# Antibody variants against N(4)-acetylcytidine amidohydrolase

The target was N(4)-acetylcytidine amidohydrolase from Yersinia pseudotuberculosis serotype IB.

Target sequence: MNREITFFGRFEADILADRKTITIRDSSESDFRSGEVLRVCRNEDGVFFCHIKVKSVTPVTLDGLSERHAEQENMSLDELKKVIKAIYPGLDRFYVIEFTRC

Starting antibody Fv: VH: QITLKESGPTLVKPTQTLTLTCTVSGFSLTVSFDNWIRQPPGKALEWLGVIAYNGYKYYNAAFMSRLTITKDNSKNQVVLTMNNMDPVDTATYYCARRNRDLSLFTLLYWGQGTLVTVSS VL: DIQMTQSPSSLSASVGDRVTITCKASQDISYFLAWYQQKPGKAPKLLIYDASFRNTGVPDRFSGSGYGTDFTFTISSLQPEDIATYFCQQADDQLVTFGQGTKLEIK

A model of the two together, with the target as the first chain:
């Protein structure tokens, strides 16, 4: 059984078009393994829309987020930091999960 | 089926403490941001505060001296406590939820609301 | 605090009309703006998020646009069931703030 990961529906098109190739999560979602295939579902309604294969899982702090991370997230660095702070208030230890659609 | 439901309706006397419970079904509070908002009759919505899945809390400064938000994940409940109620606090009170991946602070799910009346 | 100024405060229109409501933020909020519909006696319902994206199940006659401080909400062809108050909300800052609302009536 493949484990699941959710994304907001607004990201579905970006993931399917390979414009979004990373996600940044806290420690509760940091134990995925390189080569693992995940079922991707929309956060809003749980509907499955694709599979992704994990390439790597790398620790990062908020200040350690880079323009490259923002490019891979398909947003500006300022937007990325705002989103991460809103999702994970009070935390500074994150994990960059890099993936490919499969 | 995602449902949020506030306890009440409630009549409270001036100076008393208001306690409202929001019961959530259909998904776990362990991955959510649970907000309290109120709407005085005929007026705009006022955001009161939030409790996050990880215990982080943030309150509107206008209310923070008398406001407490707590949650119990085992009961799927979010509790608002507001001290020293005054007639100007009469409003419909809503609980509302955003998910961890929702666009910043947008409120996706709302309870039906509960009227709180503060009068002698 | 980010203040949201909505206009008009009320408006009356006929079925089939194009309706436009505006919302102005006191500072740059990028695209982080939501629009809600609230029918009498009911809780708000999310229609538009991130300025222009329709929430699941929202009819395509509802749309939004804007960036920065100036935002527009449009109903392309007003229907009888669209009688409601419409609110904007900035979603950029954790201290959530709302516009005062626009009461829409059908004449």
């Amino acid at each position: 059984m493949n484990r699941e990961i959710t994304f907001f529906g607004r990201f579905e098109a970006d993931i399917l078009a390979d414009r979004k190739t990373i996600t940044i999560r806290d420690s509760s979602e940091s134990d995925f393994r390189s080569g693992e295939v995940l079922r991707v579902c929309r956060n809003e309604d749980g509907v499955f829309f694709c599979h992704i294969k994990v390439k790597s899982v790398t620790p990062v702090t908020l200040d350690g987020l880079s323009e490259r991370h923002a490019e891979q997230e398909n947003m500006s660095l300022d937007e990325l930091k705002k989103v991460i702070k809103a999702i994970y208030p009070g935390l500074d230890r994150f994990y960059v999960i890099e993936f490919t659609r499969c | 089926q995602i449902t949020l439901k506030e306890s009440g309706p409630t009549l409270v006397k001036p100076t008393q403490t208001l306690t409202l419970t929001c019961t959530v079904s259909g998904f776990s509070l362990t991955v959510s941001f649970d907000n309290w908002i109120r709407q005085p009759p005929g007026k705009a919505l006022e955001w009161l505060g939030v409790i996050a899945y990880n215990g982080y809390k943030y309150y509107n400064a206008a209310f923070m001296s008398r406001l407490t938000i707590t949650k119990d994940n085992s009961k799927n409940q979010v509790v608002l406590t507001m001290n020293n109620m005054d007639p100007v606090d009469t409003a419909t009170y809503y609980c509302a939820r955003r998910n961890r991946d929702l666009s910043l602070f947008t409120l996706l799910y709302w309870g039906q609301g509960t009227l709180v009346t503060v009068s002698s | 605090d980010i203040q949201m100024t909505q206009s008009p405060s009320s408006l009356s229109a006929s079925v089939g009309d194009r309706v436009t409501i505006t919302c102005k933020a006191s500072q740059d909020i990028s695209y982080f703006l939501a629009w809600y519909q609230q029918k009498p006696g009911k809780a708000p319902k999310l229609l538009i998020y991130d300025a222009s994206f329709r929430n699941t199940g929202v009819p395509d006659r509802f749309s939004g646009s804007g960036y920065g401080t100036d935002f527009t909400f449009t109903i392309s062809s007003l229907q009888p069931e669209d009688i409601a108050t419409y609110f904007c909300q900035q979603a950029d800052d954790q201290l959530v703030t709302f516009g005062q609302g626009t009461k829409l009536e059908i004449k």

The site included an aromatic side chain at target F8, charges at R10, E29, E79 and K82, and a largely nonpolar stretch running from helical A86 and I87 into the loop around P89. Numbering is sequential along each chain, with no antibody scheme applied. All structures and binding outcomes were computed, and none were measured. Each mutant was compared with the best design so far, called the reference.

## 1. Heavy-chain Y53H and Y56F

Heavy-chain Y53H with Y56F impaired predicted binding. In CDR-H2, Y53 had hydrogen-bonded to the backbone of target I87, while Y56 lay against P89. Both hydroxyls were removed, but the mutant could not be placed reliably, leaving the cause unclear. The start remained the reference.

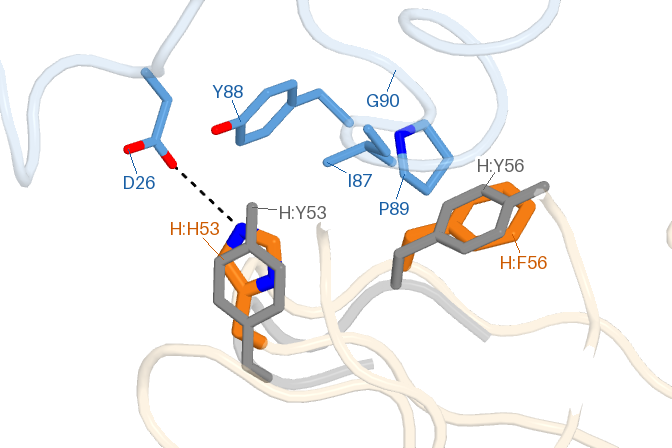
Heavy-chain Y53H and Y56F near target I87 and P89, with old side chains gray, new ones orange and target residues blue. Only one of the repeated predictions is pictured each time, with dashes for its possible hydrogen bonds; the discussion ignores those that don't recur across predictions.

## 2. Light-chain Y31D

According to the structural model, light-chain Y31D increased binding. The CDR-L1 tyrosine had hydrogen-bonded to target R10 and rested against R10 and E79. Aspartate formed a salt bridge with R10 instead, a charge pairing that probably outweighed the lost packing. This became the reference.

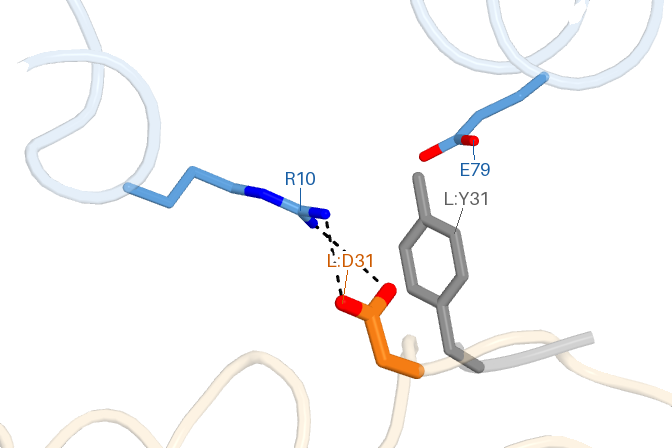
Light-chain Y31D beside target R10 and E79.

## 3. Heavy-chain F33L and N54H

Predicted binding with heavy-chain F33L and N54H improved slightly. In CDR-H1, leucine kept phenylalanine's contact with target P89 but gave up I87. In CDR-H2, histidine preserved the hydrogen bond to the P89 backbone and added packing against P89 and L91, plausibly through its broader ring.

Heavy-chain Y53 also switched its hydrogen bond from target I87 to D26, and light-chain D31 lost its salt bridge. Both swaps were kept, their separate effects unknown.

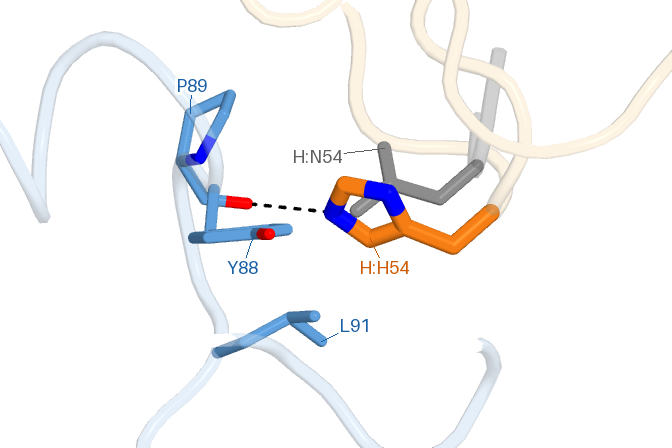
Heavy-chain N54H with target Y88, P89 and L91.

## 4. Heavy-chain Y58E and light-chain D31Y

Heavy-chain Y58E with light-chain D31Y merited a look, as it improved predicted binding. Position 58 in CDR-H2 had no lasting target contact before or after. The restored light-chain tyrosine hydrogen-bonded to target E79, replacing an aspartate that was by then idle. The preferred residue there may therefore depend on its surroundings, although an indirect effect of Y58E was also possible. Both entered the reference.

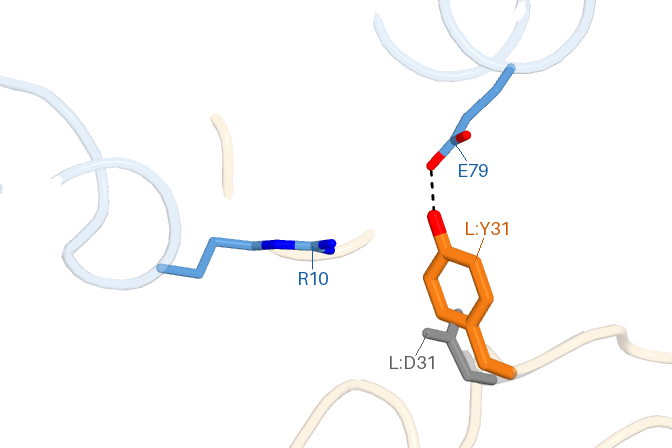
Light-chain D31Y beside target R10 and E79.

## 5. Heavy-chain L102G and light-chain F32Y

In the model, heavy-chain L102G with light-chain F32Y increased binding. Glycine in CDR-H3 surrendered most of leucine's contact with target F8. In CDR-L1, phenylalanine had only grazed target K82, whereas tyrosine hydrogen-bonded to E79. A hydroxyl suits that carboxylate, and a smaller residue may have eased the heavy-chain loop's fit, but neither effect was isolated. Both were carried forward.

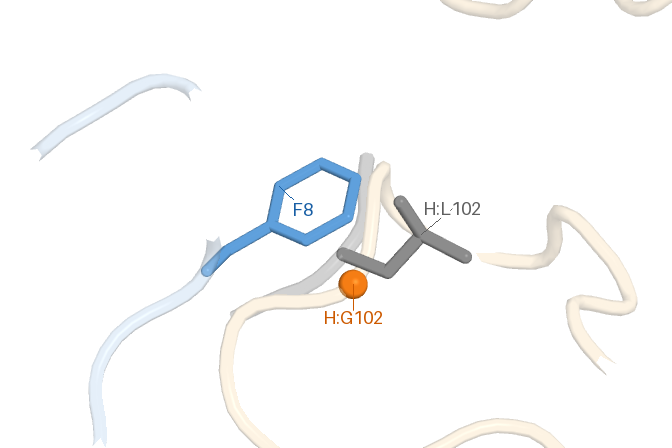
Heavy-chain L102G beside target F8.

## 6. Heavy-chain L29S and V31R

Computed binding with heavy-chain L29S and V31R worsened sharply. In CDR-H1, serine lost leucine's contact with target N43. Arginine traded valine's packing against target Y88 for contact with S28 and a salt bridge to E29. Heavy-chain Y53 and H54 also lost packing on target Y88 and P89, respectively, which may have cost more than the bridge supplied. The pair was dropped.

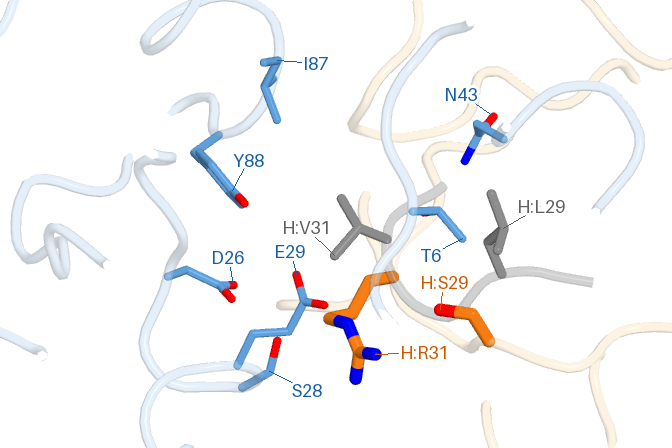
Heavy-chain V31R and L29S with target S28, E29, N43 and Y88.

## 7. Heavy-chain V31N and light-chain F53H

Heavy-chain V31N with light-chain F53H impaired modelled binding. Asparagine exchanged packing on target Y88 for a hydrogen bond to S28, and the CDR-L2 histidine only brushed target R10, where phenylalanine had rested. CDR-H2 again lost packing around target Y88 and P89. The nonpolar originals appeared better suited and were retained.

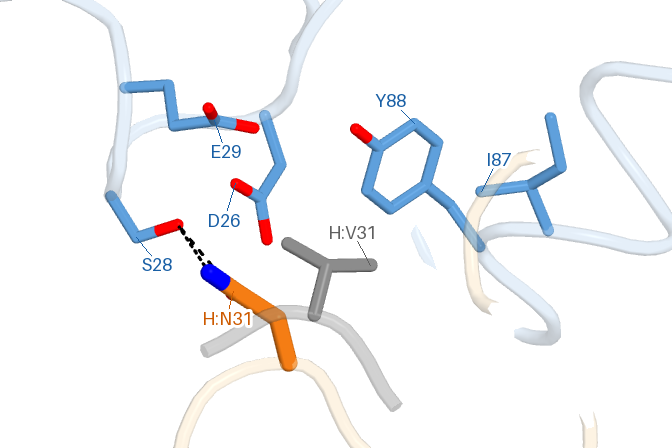
Heavy-chain V31N near target S28 and Y88.

## 8. Heavy-chain L33Y

According to the model, heavy-chain L33Y decreased binding greatly. Leucine had sat against target P89, whereas tyrosine contacted I87 and hydrogen-bonded to its backbone. Heavy-chain V31 and H54 both lost target Y88, suggesting that the larger ring disturbed its neighbours' fit. Leucine stayed.

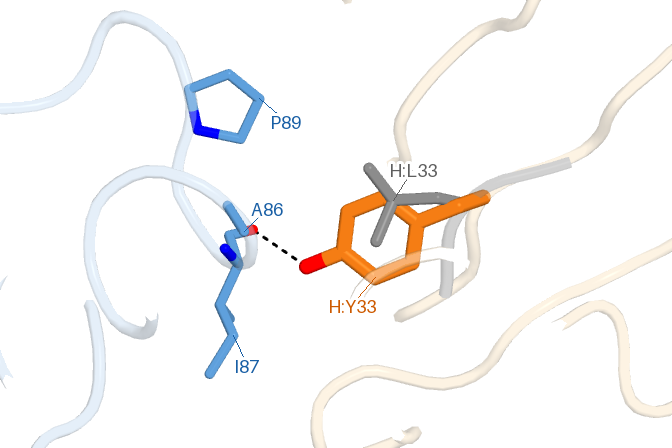
Heavy-chain L33Y with target A86, I87 and P89.

## 9. Heavy-chain L29N and light-chain D50K

Predicted binding with heavy-chain L29N and light-chain D50K worsened. Asparagine replaced packing on target N43 with a hydrogen bond to T6. The CDR-L2 charge reversal moved a salt bridge from target R10 to E79, and packing on target Y88 thinned. The new polar contacts apparently failed to compensate, and neither swap was kept.

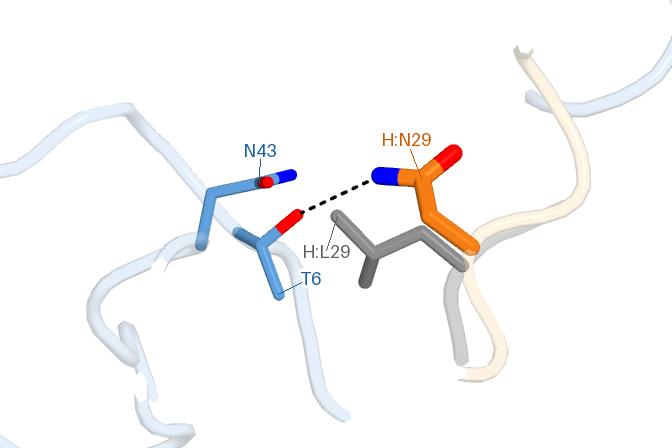
Heavy-chain L29N with target T6 and N43.

## 10. Heavy-chain L33W and Y56L

Heavy-chain L33W with Y56L severely impaired predicted binding. Both original residues had touched target P89, and the mutant gave no dependable bound arrangement. Crowding by tryptophan would agree with the L33Y result, though removing the ring at 56 could also have mattered. The reference stood.

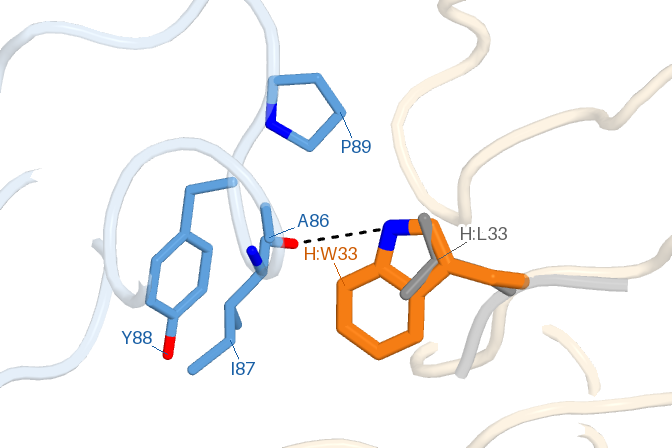
Heavy-chain L33W near target I87, Y88 and P89.

## 11. Heavy-chain H54N and light-chain F53S

As modelled, heavy-chain H54N with light-chain F53S decreased binding. Histidine had lain against target Y88, P89 and L91 and bonded to the P89 backbone, while asparagine merely skimmed P89 and L91. Serine lost phenylalanine's contact with target R10. Reduced contact surface was a likely cause, and both rings were retained.

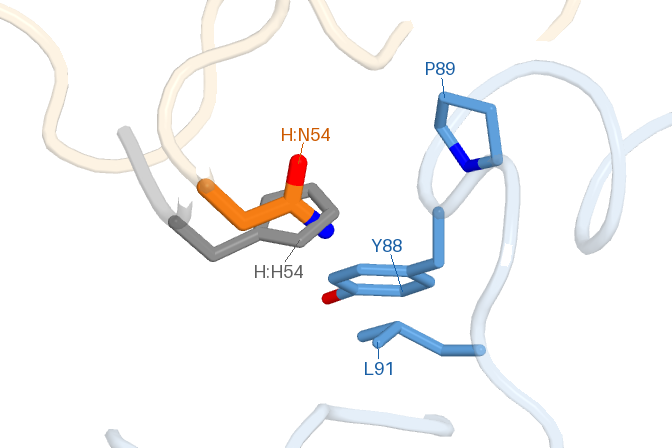
Heavy-chain H54N with target Y88, P89 and L91.

## 12. Heavy-chain G102S

Predicted binding with heavy-chain G102S held about level. Serine, like glycine, scarcely reached target F8, and nearby heavy-chain R100 exchanged some partners. The position seemed to tolerate either small residue, and glycine stayed.

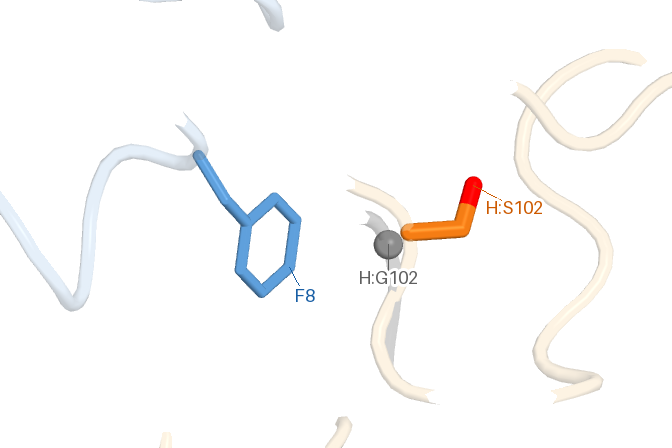
Heavy-chain G102S beside target F8.

## 13. Heavy-chain R100Q and light-chain Y31V

Heavy-chain R100Q with light-chain Y31V impaired computed binding. Despite the nearby positive charge of target R25, the CDR-H3 arginine had packed against R25 and I87, formed a salt bridge with E29, and hydrogen-bonded to Y88 and the I24 backbone. Neutral glutamine only contacted F8. Valine lost tyrosine's hydrogen bond to target E79, and the antibody shifted position, perhaps for lack of these anchors. Both swaps were discarded.

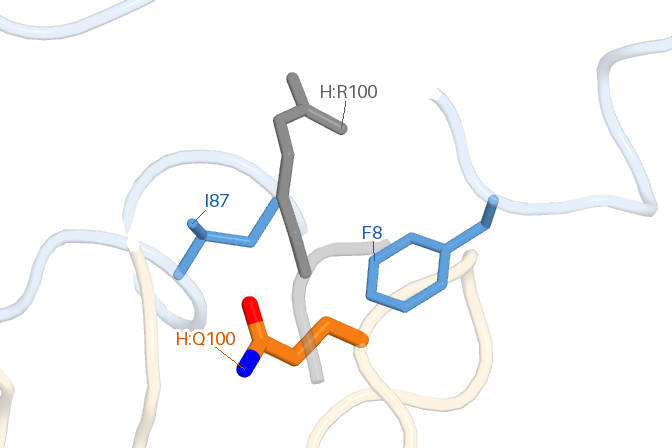
Heavy-chain R100Q near target F8 and I87, with the old binder overlaid on the new pose.

## 14. Heavy-chain R100M and D101W

In the structural model, heavy-chain R100M with D101W decreased binding greatly. Methionine still touched target R25 but reproduced none of arginine's polar bonds. Aspartate had lain against target F8 and F11, whereas tryptophan contacted F8, N43 and E44. Lost bonds and added bulk could both have contributed. The reference was unchanged.

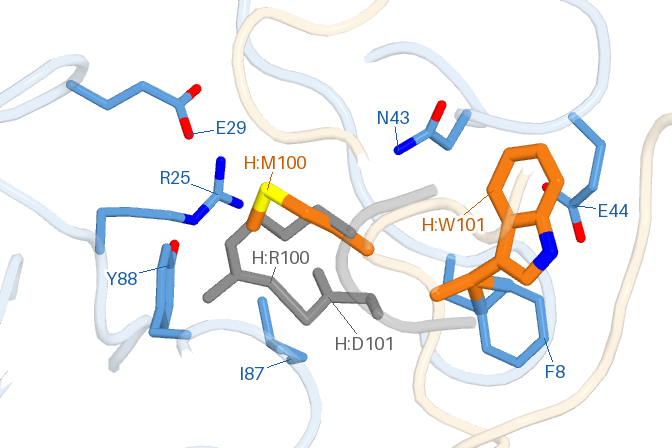
Heavy-chain R100M and D101W with target F8, R25, E29, N43 and E44.

## 15. Heavy-chain S32Y and N99D

Predicted binding with heavy-chain S32Y and N99D worsened sharply. S32 in CDR-H1 had made no persistent target contact, and N99 in CDR-H3 had only grazed target N43. The mutant's placement was uncertain, so contacts did not explain the loss. Neither swap was kept.

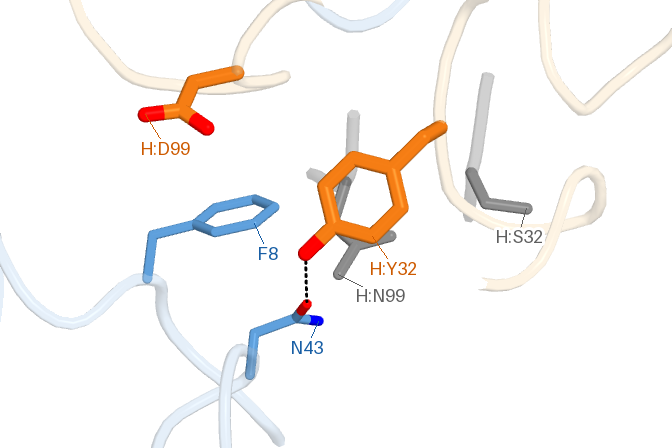
Heavy-chain S32Y and N99D near target F8 and N43.

## The resulting design

Mutant 5 was the best overall, carrying heavy-chain F33L, N54H, Y58E and L102G plus light-chain F32Y. Its predicted binding was far better than the start's, with moderate confidence in the modelled interface.

Final sequence: VH: QITLKESGPTLVKPTQTLTLTCTVSGFSLTVSLDNWIRQPPGKALEWLGVIAYHGYKEYNAAFMSRLTITKDNSKNQVVLTMNNMDPVDTATYYCARRNRDGSLFTLLYWGQGTLVTVSS VL: DIQMTQSPSSLSASVGDRVTITCKASQDISYYLAWYQQKPGKAPKLLIYDASFRNTGVPDRFSGSGYGTDFTFTISSLQPEDIATYFCQQADDQLVTFGQGTKLEIK

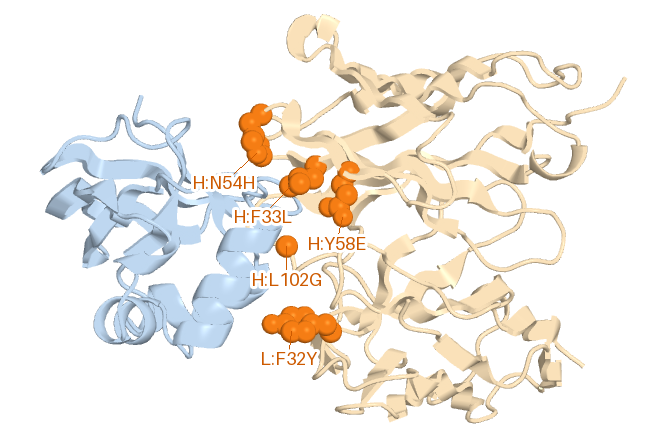
The final complex, with the target pale blue, the binder pale orange and side chains that differ from the start as orange spheres.

## What the predictions favored

Around target Y88, P89 and L91, the predictions favored compact nonpolar residues at heavy-chain 31 and 33, alongside the rings of Y53, H54 and Y56. They also favored heavy-chain L29 against target N43, a long, positive R100 reaching target E29, and a small residue at heavy-chain 102. Heavy-chain L104 and F105 covered the target helix around A86 but were never varied.

On the light chain, the favored set offered tyrosine hydroxyls at 31 and 32 to target E79, and acidic D50 and aromatic F53 to target R10. Aspartate at 31 appeared useful only while it reached R10.

Most of these preferences came from paired swaps and remained tentative. The clearest thing to avoid was a bulky aromatic at heavy-chain 33. The predictions also disfavored pairs that removed heavy-chain R100, made heavy-chain 29 or 31 polar, or combined heavy-chain S32Y with N99D. New hydrogen bonds and salt bridges repeatedly failed to improve predicted binding when packing around target Y88 was lost.